Designing a minibinder for an archaeal cobalt chelatase

The target is a cobalt chelatase from Archaea, and the sequence shown may be just one domain of it. The binding site spans a strand surface (H11, V49, L64, K66, R71, W73), a cysteine-containing loop from N52 to S58 with C16 and R20 nearby, and the chain's end from P113 to I116.

Target sequence: MKEDGVSTSMHVCDGCCCGRVEKGHNEVPVDKLKQIWKDKSLNNHVKLVISNCLGHCSMHNVTLIKIDNSRKWIGKLSKQEHYDALVEWACDISKKNEKTEIPNTLVPHLFLPSEI

The binder is a 93-residue helical miniprotein that meets the site with its second and third helices.

Starting binder: HMLKRQIKFLKKEMKKFVDYMKEQYKNDPEKAENFDDDLEIFYETLDDIYAAYEQGKFKSEKAAQKRVAKLALDMDKFMAEMLKKIDEFKKNN

Computed backbone of the complex, before any changes:
Amino acid sequence: MKEDGVSTSMHVCDGCCCGRVEKGHNEVPVDKLKQIWKDKSLNNHVKLVISNCLGHCSMHNVTLIKIDNSRKWIGKLSKQEHYDALVEWACDISKKNEKTEIPNTLVPHLFLPSEI
Amino acid sequence: HMLKRQIKFLKKEMKKFVDYMKEQYKNDPEKAENFDDDLEIFYETLDDIYAAYEQGKFKSEKAAQKRVAKLALDMDKFMAEMLKKIDEFKKNN
């Protein structure tokens, strides 16, 4: 089923301050995410965007989720478990038969740009 | 209004930079398209900070300007890193 004019996207930052292992920051699993999106055809419902910079360097690693005209910022993504939760969320959104709640793993990572 | 002017200036500077980078990567459409996504998100972030200011969520206009200035520092870092990458790209191509 195609999107009926509403776009949902996950913008995963890999650049600037994100994924900078040489600076002691955690790796962003870009290749794994791209492969999962391909294998599950997730782009039909949730667009994966690998962004050069999303700002908010103090919150590295950062991801922005645009869903139903809202923006949800998550930061301090530091392990594969966090990115696995993003995949789980994308799969839930793709089903369109239920809630699109943020996974519990990611709730502590939410932030508002105006508050940091 | 200083905050609105500050935001307008930053939007204009980022647009000019993104246009420059897209020209440098005109033969790599995926990479060029990612800069458009970055620009849109940067605009949205500045607008969200301004909306928060209008809603009284900052103690003063100066506090909101400080938050915008912090984002501008992230913007400067982004631009510096992308310019470094384009130099490396040109040397290898």

All structures and binding outcomes here come from computer prediction, not from measurement. Each round makes changes to the parent, the best design so far. Residues belong to the binder unless marked as the target's.

1. Q: What follows from E44→R, A52→E and D74→E? E44 forms a salt bridge with target K66 and rests against target R71, A52 grazes target S114, and D74 hydrogen-bonds to the backbone of target H56 and C57. A: Predicted affinity falls sharply, and the parent stays. No reliable bound arrangement emerges, so there are no new contacts to read. Placing arginine beside two positive target residues is one plausible cause.

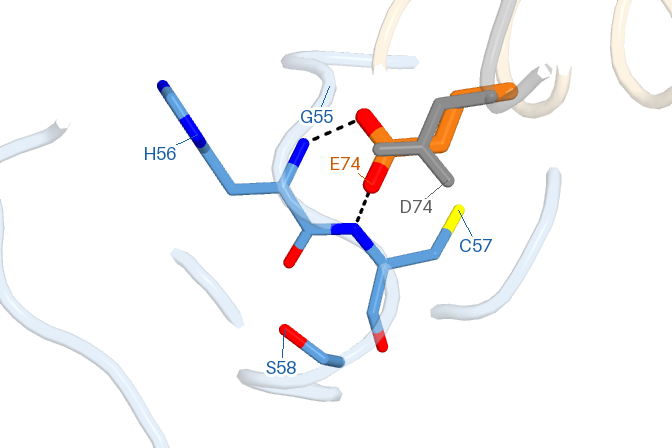
D74→E near target G55, H56, C57 and S58, with the old side chain gray, the new one orange and the target's residues blue. The close-ups each come from a single predicted structure, whose polar contacts are dashed; some don't hold up in repeat predictions, and the text doesn't count them.

2. Q: How does the binder fare with I41→T, K77→H and F78→Y? I41 lies against target H11, L54, L64 and W73, K77 skims the target's cysteines, and F78 rests on target N52 and C53. A: Predicted affinity is about the same, so nothing is kept. T41 still meets target L54 and W73, H77 touches target C16, and Y78 touches target C16 and C53. Packing gained may offset packing lost.

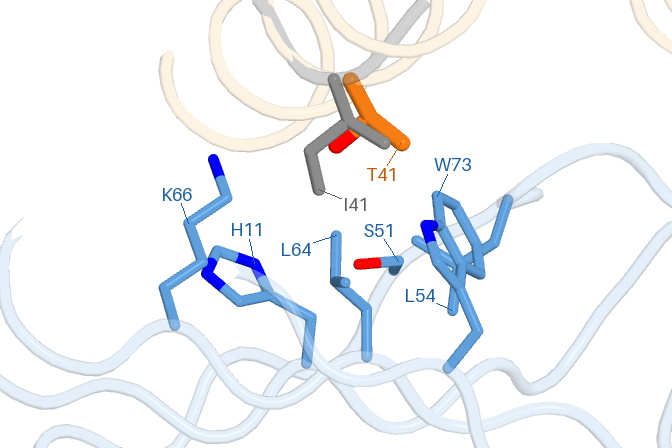
I41→T among target H11, L54, L64, K66 and W73.

3. Q: What do D37→Y and F78→E do? D37 hardly reaches target V49, while F78 sits on target N52 and C53. A: This design comes out ahead in the prediction and becomes the parent. Y37 covers target H11, K47 and V49, and E78 hydrogen-bonds to the backbone of target L54 and G55. K31 also gains hydrogen bonds to target N52. A broad ring suits the strand surface and a carboxylate suits backbone NH groups, so either change could contribute.

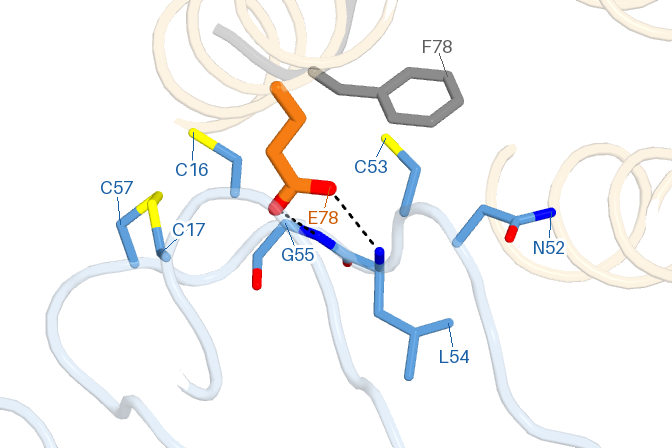
F78→E beside target C16, C53, L54 and G55.

4. Q: What happens with R67→V and K70→L? In this parent, R67 leans on target I116 and K70 just brushes target S58. A: The design is predicted to bind more weakly and is set aside. Neither new residue holds a contact, and T45, I49 and F58 lose their packing against target P113 and S114. The long, positive side chains may help hold the end of the target chain.

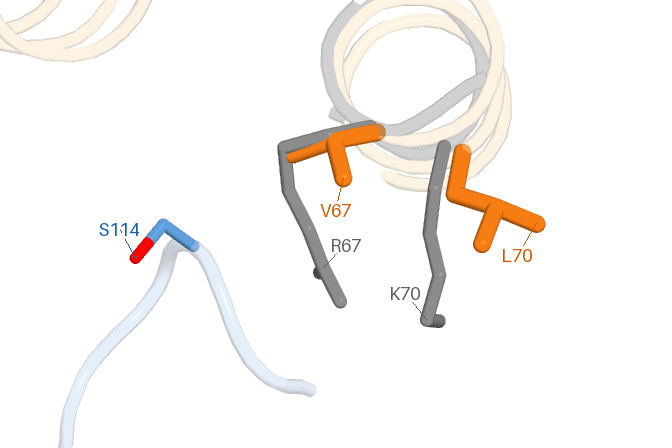
R67→V and K70→L near target S114, with the old binder laid onto the new pose.

5. Q: How do F35→Y and E88→N play out? F35 touches target N52, and E88 has no lasting target contact. A: The pair is predicted to be tolerated, with no gain, and the parent stands. Y35 touches target N52 just as phenylalanine does, and N88 stays clear of the target, which fits the flat result.

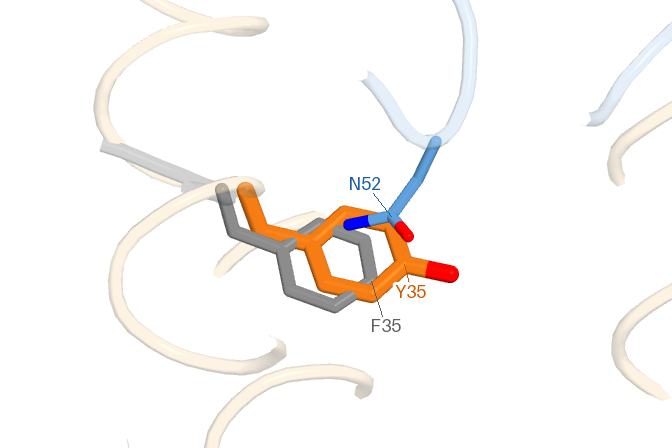
F35→Y next to target N52.

6. Q: What comes of F17→Y, F35→Y and I41→T together? F17, in the first helix, makes no stable target contact, F35 meets target N52, and I41 meets target H11, L54, L64 and W73. A: Predicted affinity rises, and all three changes enter the new parent. T41 keeps its packing on target L54, L64 and W73 and hydrogen-bonds to target K66, while positions 17 and 35 keep their roles. A small hydroxyl side chain may suit this border between greasy and charged surface. Still, I41→T and F35→Y each appear in an earlier round without gain, so no single change earns the credit.

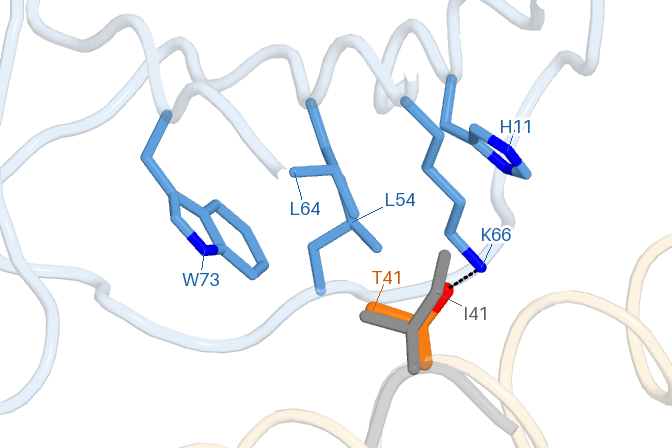
I41→T with target H11, L54, L64, K66 and W73.

7. Q: What is the effect of K31→D, D38→A and E78→D? K31 hydrogen-bonds to target N52, D38 to target S51 and the backbone of target N52 and C53, and E78 now to the backbone of target C16. A: The set is predicted to be severely damaging and is dropped. The binder has no dependable modelled position. Disturbing so much polar bonding around one loop probably explains this, though the changes cannot be separated.

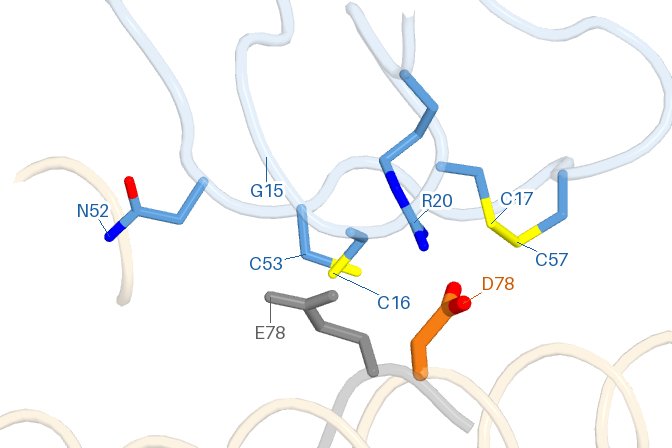
E78→D near target C16, R20, N52 and C53.

8. Q: Where do Y35→F and E78→Y lead? Y35 rests on target N52, while E78 bonds to the backbone of target C16 and touches target C53. A: The design comes out far behind in the prediction, leaving the parent in place. F35 only grazes target N52, Y78 lies on target N52 and C53 without the backbone bond, and N34 leaves target V49. The fit along the loop may be disturbed, but these modest shifts hardly explain so large a drop.

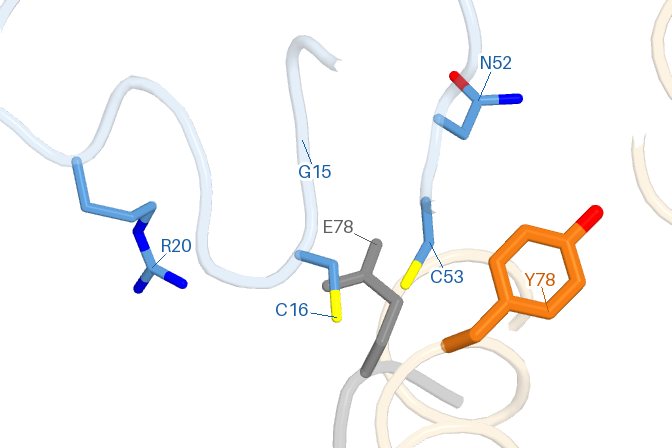
E78→Y beside target C16, N52 and C53.

9. Q: How does the design respond to Y35→V and K70→R? Y35 contacts target N52, and K70 lightly touches target S58 and I116. A: Predicted affinity is lower, and neither change is kept. R70 gains a hydrogen bond to the backbone of target I116, but V35 loses contact, K31 lets go of target N52, and D38 loses its bond to the backbone of target C53. The losses at the loop seem to outweigh the gain.

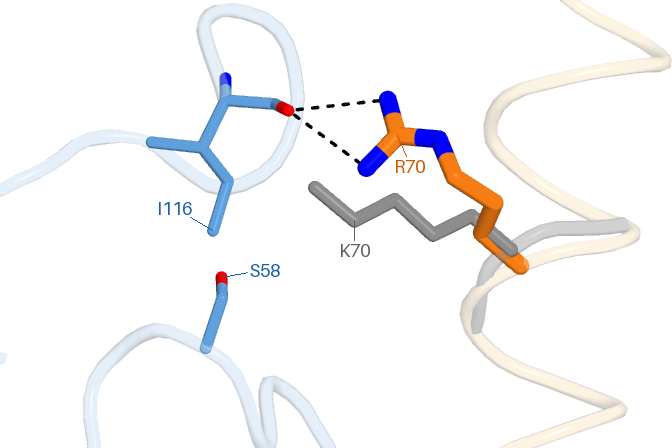
K70→R near target S58 and I116.

10. Q: What about Y35→M with K70→R? Again, Y35 starts against target N52 and K70 at the fringe of target S58 and I116. A: This version is also predicted to bind more weakly than the parent, which stays. M35 does reach target N52, and R70 again bonds to target I116, yet the bond from K31 to target N52 is lost. Merely touching that asparagine appears insufficient, although the shared K70→R could be responsible in both rounds.

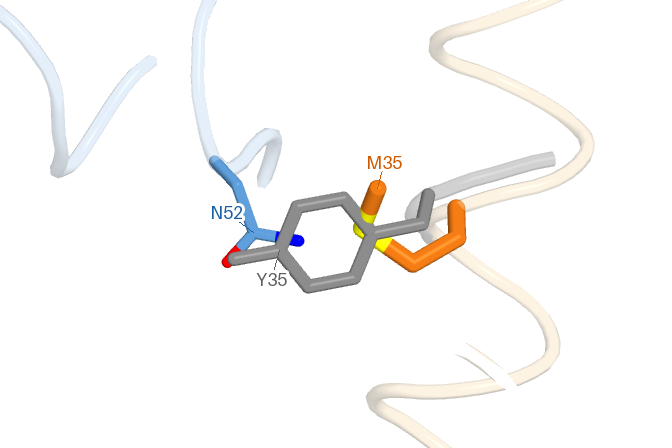
Y35→M next to target N52.

11. Q: What results from N34→L and D74→E? N34 lies on target V49 and I50 and bonds to the latter's backbone, while D74 bonds to the backbone of target H56 and C57. A: Predicted affinity drops steeply, and the pair is discarded. L34 cannot make the side-chain hydrogen bond and scarcely touches the strand. E74 keeps the backbone bonds, but E30 loses its salt bridge with target K34 and D38 its bond to target S51. The lost strand contact or the longer acid may unseat the binder.

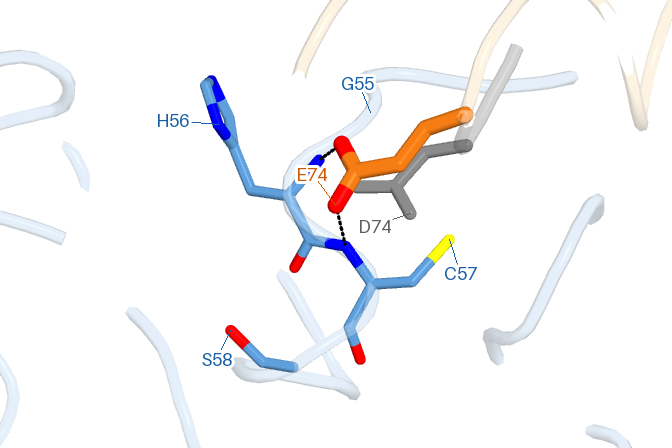
D74→E beside target G55, H56, C57 and S58.

12. Q: What do E78→R and E81→Q bring? E78 bonds to the backbone of target C16, and E81 forms salt bridges with target R20 and K23. A: Predicted affinity barely moves, and the parent is retained. R78 still packs against target C16 and C53 without the backbone bond, and Q81 makes no persistent contact. Negative charge at these two positions therefore looks dispensable, at least when both change together.

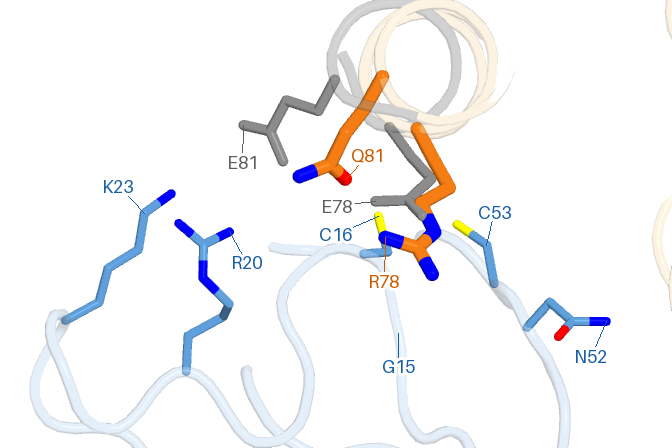
E78→R and E81→Q near target C16, R20, K23 and C53.

13. Q: How do D38→N, R67→E and M75→I turn out? D38 bonds to target S51, N52 and C53, R67 now bonds to target H56 and the backbone of target P113, and M75 touches target C53. A: The design is predicted to bind much more weakly and goes no further. N38 keeps only the bond to target C53, E67 makes just glancing contact, and I75 still touches target C53. An amide accepts hydrogen bonds less well than a carboxylate, and glutamate cannot donate them as arginine does, so both swaps are suspects.

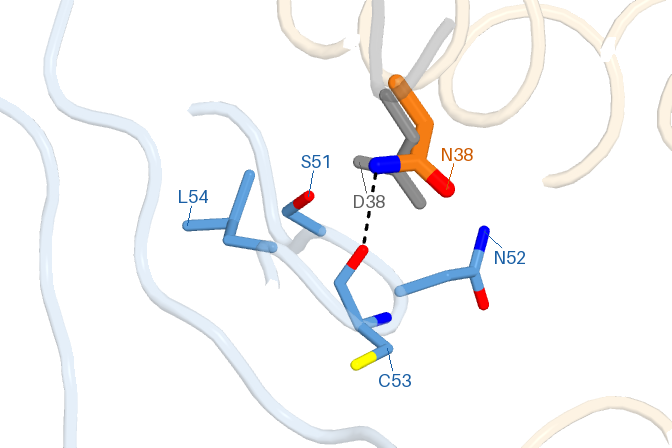
D38→N against target S51, N52, C53 and L54.

14. Q: What happens on making Y37→F and D74→H? Y37 covers target H11, K47 and V49, and D74 bonds to the backbone of target H56 and C57. A: Predicted affinity is far lower, so the parent stands. F37 preserves the ring's contacts, whereas H74 touches target C16 and C57 without the backbone bonds. E78 also loses its bond to target C16. This points to position 74, where a compact carboxylate probably fits the loop best.

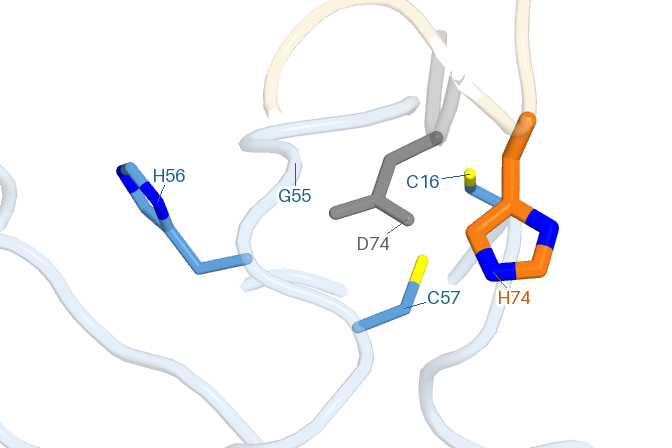
D74→H among target C16, G55, H56 and C57.

15. Q: What is the outcome of Y35→F and E44→Y? Y35 meets target N52, while E44 pairs with target K66 and lies against target R71. A: The prediction puts this design far behind, and it is not carried forward. F35 still meets target N52. Y44 rests on target R71 but has no salt bridge, and D38 loses its bond to target C53. Removing an acid from this positive patch is a likely cost, with Y35→F possibly adding to it.

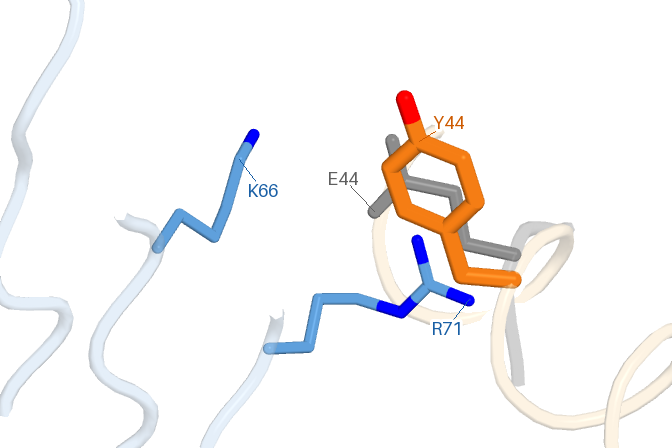
E44→Y beside target K66 and R71.

16. Q: How do T45→V, R67→L and E78→L affect the design? T45 touches target P113, R67 bonds to target H56 and P113, and E78 bonds to target C16. A: These changes are predicted to be highly damaging, and none is kept. V45 shifts to target W73, L67 to target S114, and L78 nestles among the target's cysteines. E40 also loses its salt bridge with target K66. Since round 12 tolerates losing the bond at 78, the missing R67 bonds are a likelier cause.

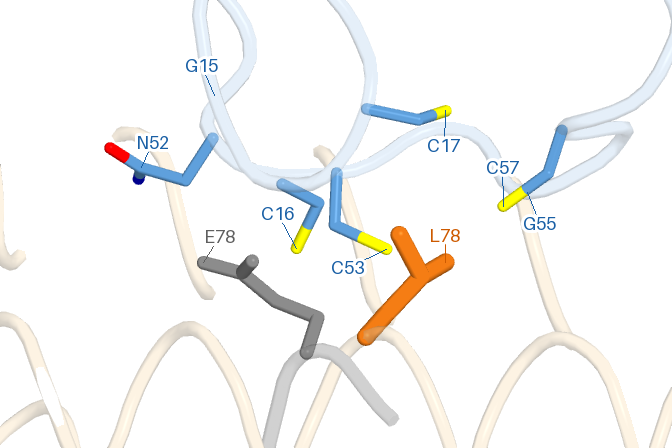
E78→L among target C16, C17, C53 and C57.

17. Q: What follows from D38→E and R67→L? D38 bonds to target S51 and the backbone of target N52 and C53, while R67 links target H56 and P113. A: Predicted affinity falls a long way, and the parent remains. E38 keeps the backbone bonds but loses target S51, and L67 only packs against target P113. K31 and Y35 also part from target N52. The longer acid may push the helix off the loop, compounding the loss of arginine.

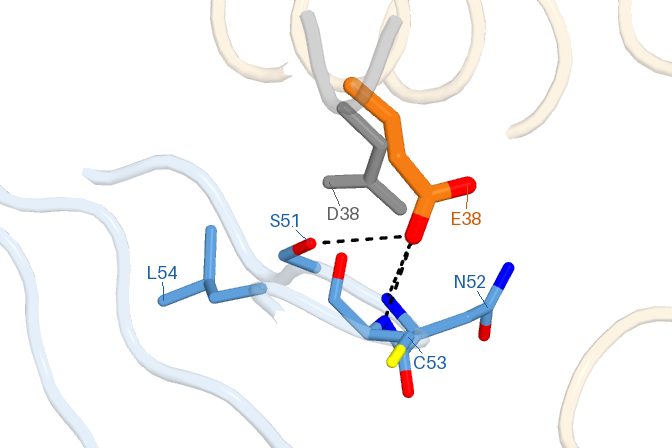
D38→E against target S51, N52, C53 and L54.

18. Q: How does the binder do with E33→R and E44→D? E33 brushes target K47, and E44 pairs with target K66 and touches target R71. A: It comes out behind in the prediction and is set aside. D44 forms salt bridges with both target K66 and R71, while R33 holds no contact. The contacts do not explain the decline, though a positive charge near target K47 may be unfavorable.

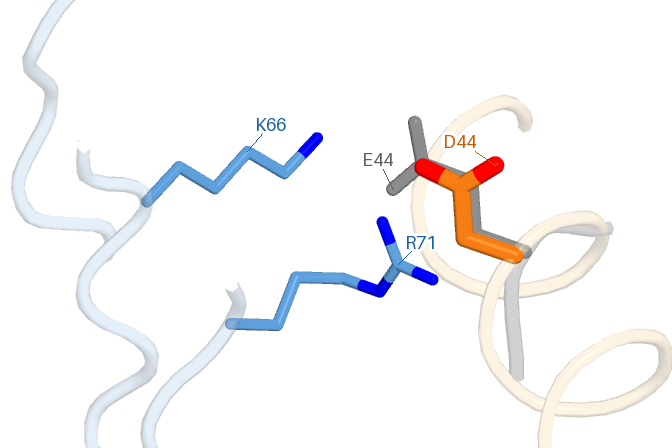
E44→D with target K66 and R71.

19. Q: What do Y35→F and Y37→D do together? Y35 rests on target N52, and Y37 on target H11, K47 and V49. A: Predicted affinity is lower, and the parent is kept. F35 still touches target N52. D37 reaches target H11 and V49 and forms a salt bridge with target K47, while E40 loses its bridge to target K66. A ring may cover this surface better than a small acid, but Y35→F could also be the cost.

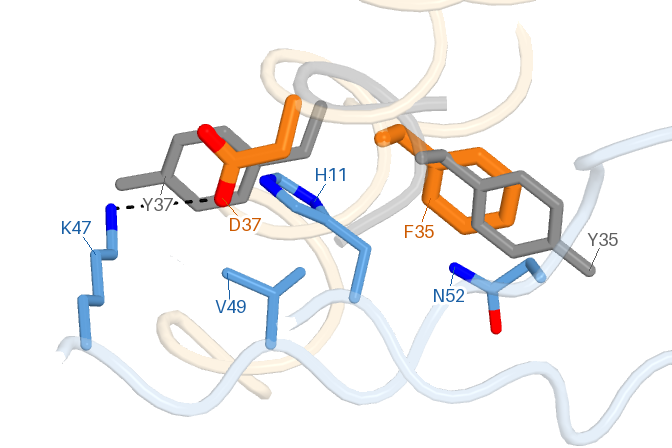
Y37→D and Y35→F near target H11, K47, V49 and N52.

The best design overall is the one from round 6, carrying F17→Y, F35→Y, D37→Y, I41→T and F78→E. It is predicted to bind far more tightly than the starting binder, with a confidently modelled interface.

Final binder: HMLKRQIKFLKKEMKKYVDYMKEQYKNDPEKAENYDYDLETFYETLDDIYAAYEQGKFKSEKAAQKRVAKLALDMDKEMAEMLKKIDEFKKNN

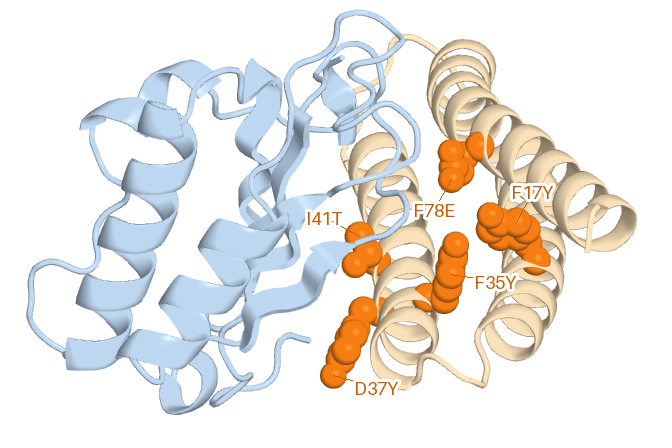
The whole final complex, with the target pale blue, the binder pale orange and side chains that differ from the start as orange spheres.

What does this target want from a binder? Every round combines changes, so lessons about single positions are inferences. The predictions favor short acids that meet the target's loop backbone: D38 at target S51 to C53, and D74 at target H56 and C57. They also favor R67 reaching target H56 and P113, and acids at 40, 44 and 48 facing target K66 and R71.

Along the strand surface, the favored set is N34 bonding to target I50, an aromatic ring at 37 over target H11, K47 and V49, and T41 between target L54, W73 and K66. Tyrosine is the safest choice at 35, beside target N52, although its contacts do not show why. Glutamate serves at 78, but the charges at 78 and 81 appear flexible.

The predictions argue against lengthening or neutralizing D38 and D74, replacing R67 with a greasy or acidic residue, and removing the acid at 44. An extra salt bridge or hydrogen bond is not enough to raise predicted affinity, especially when the contacts around target N52 loosen.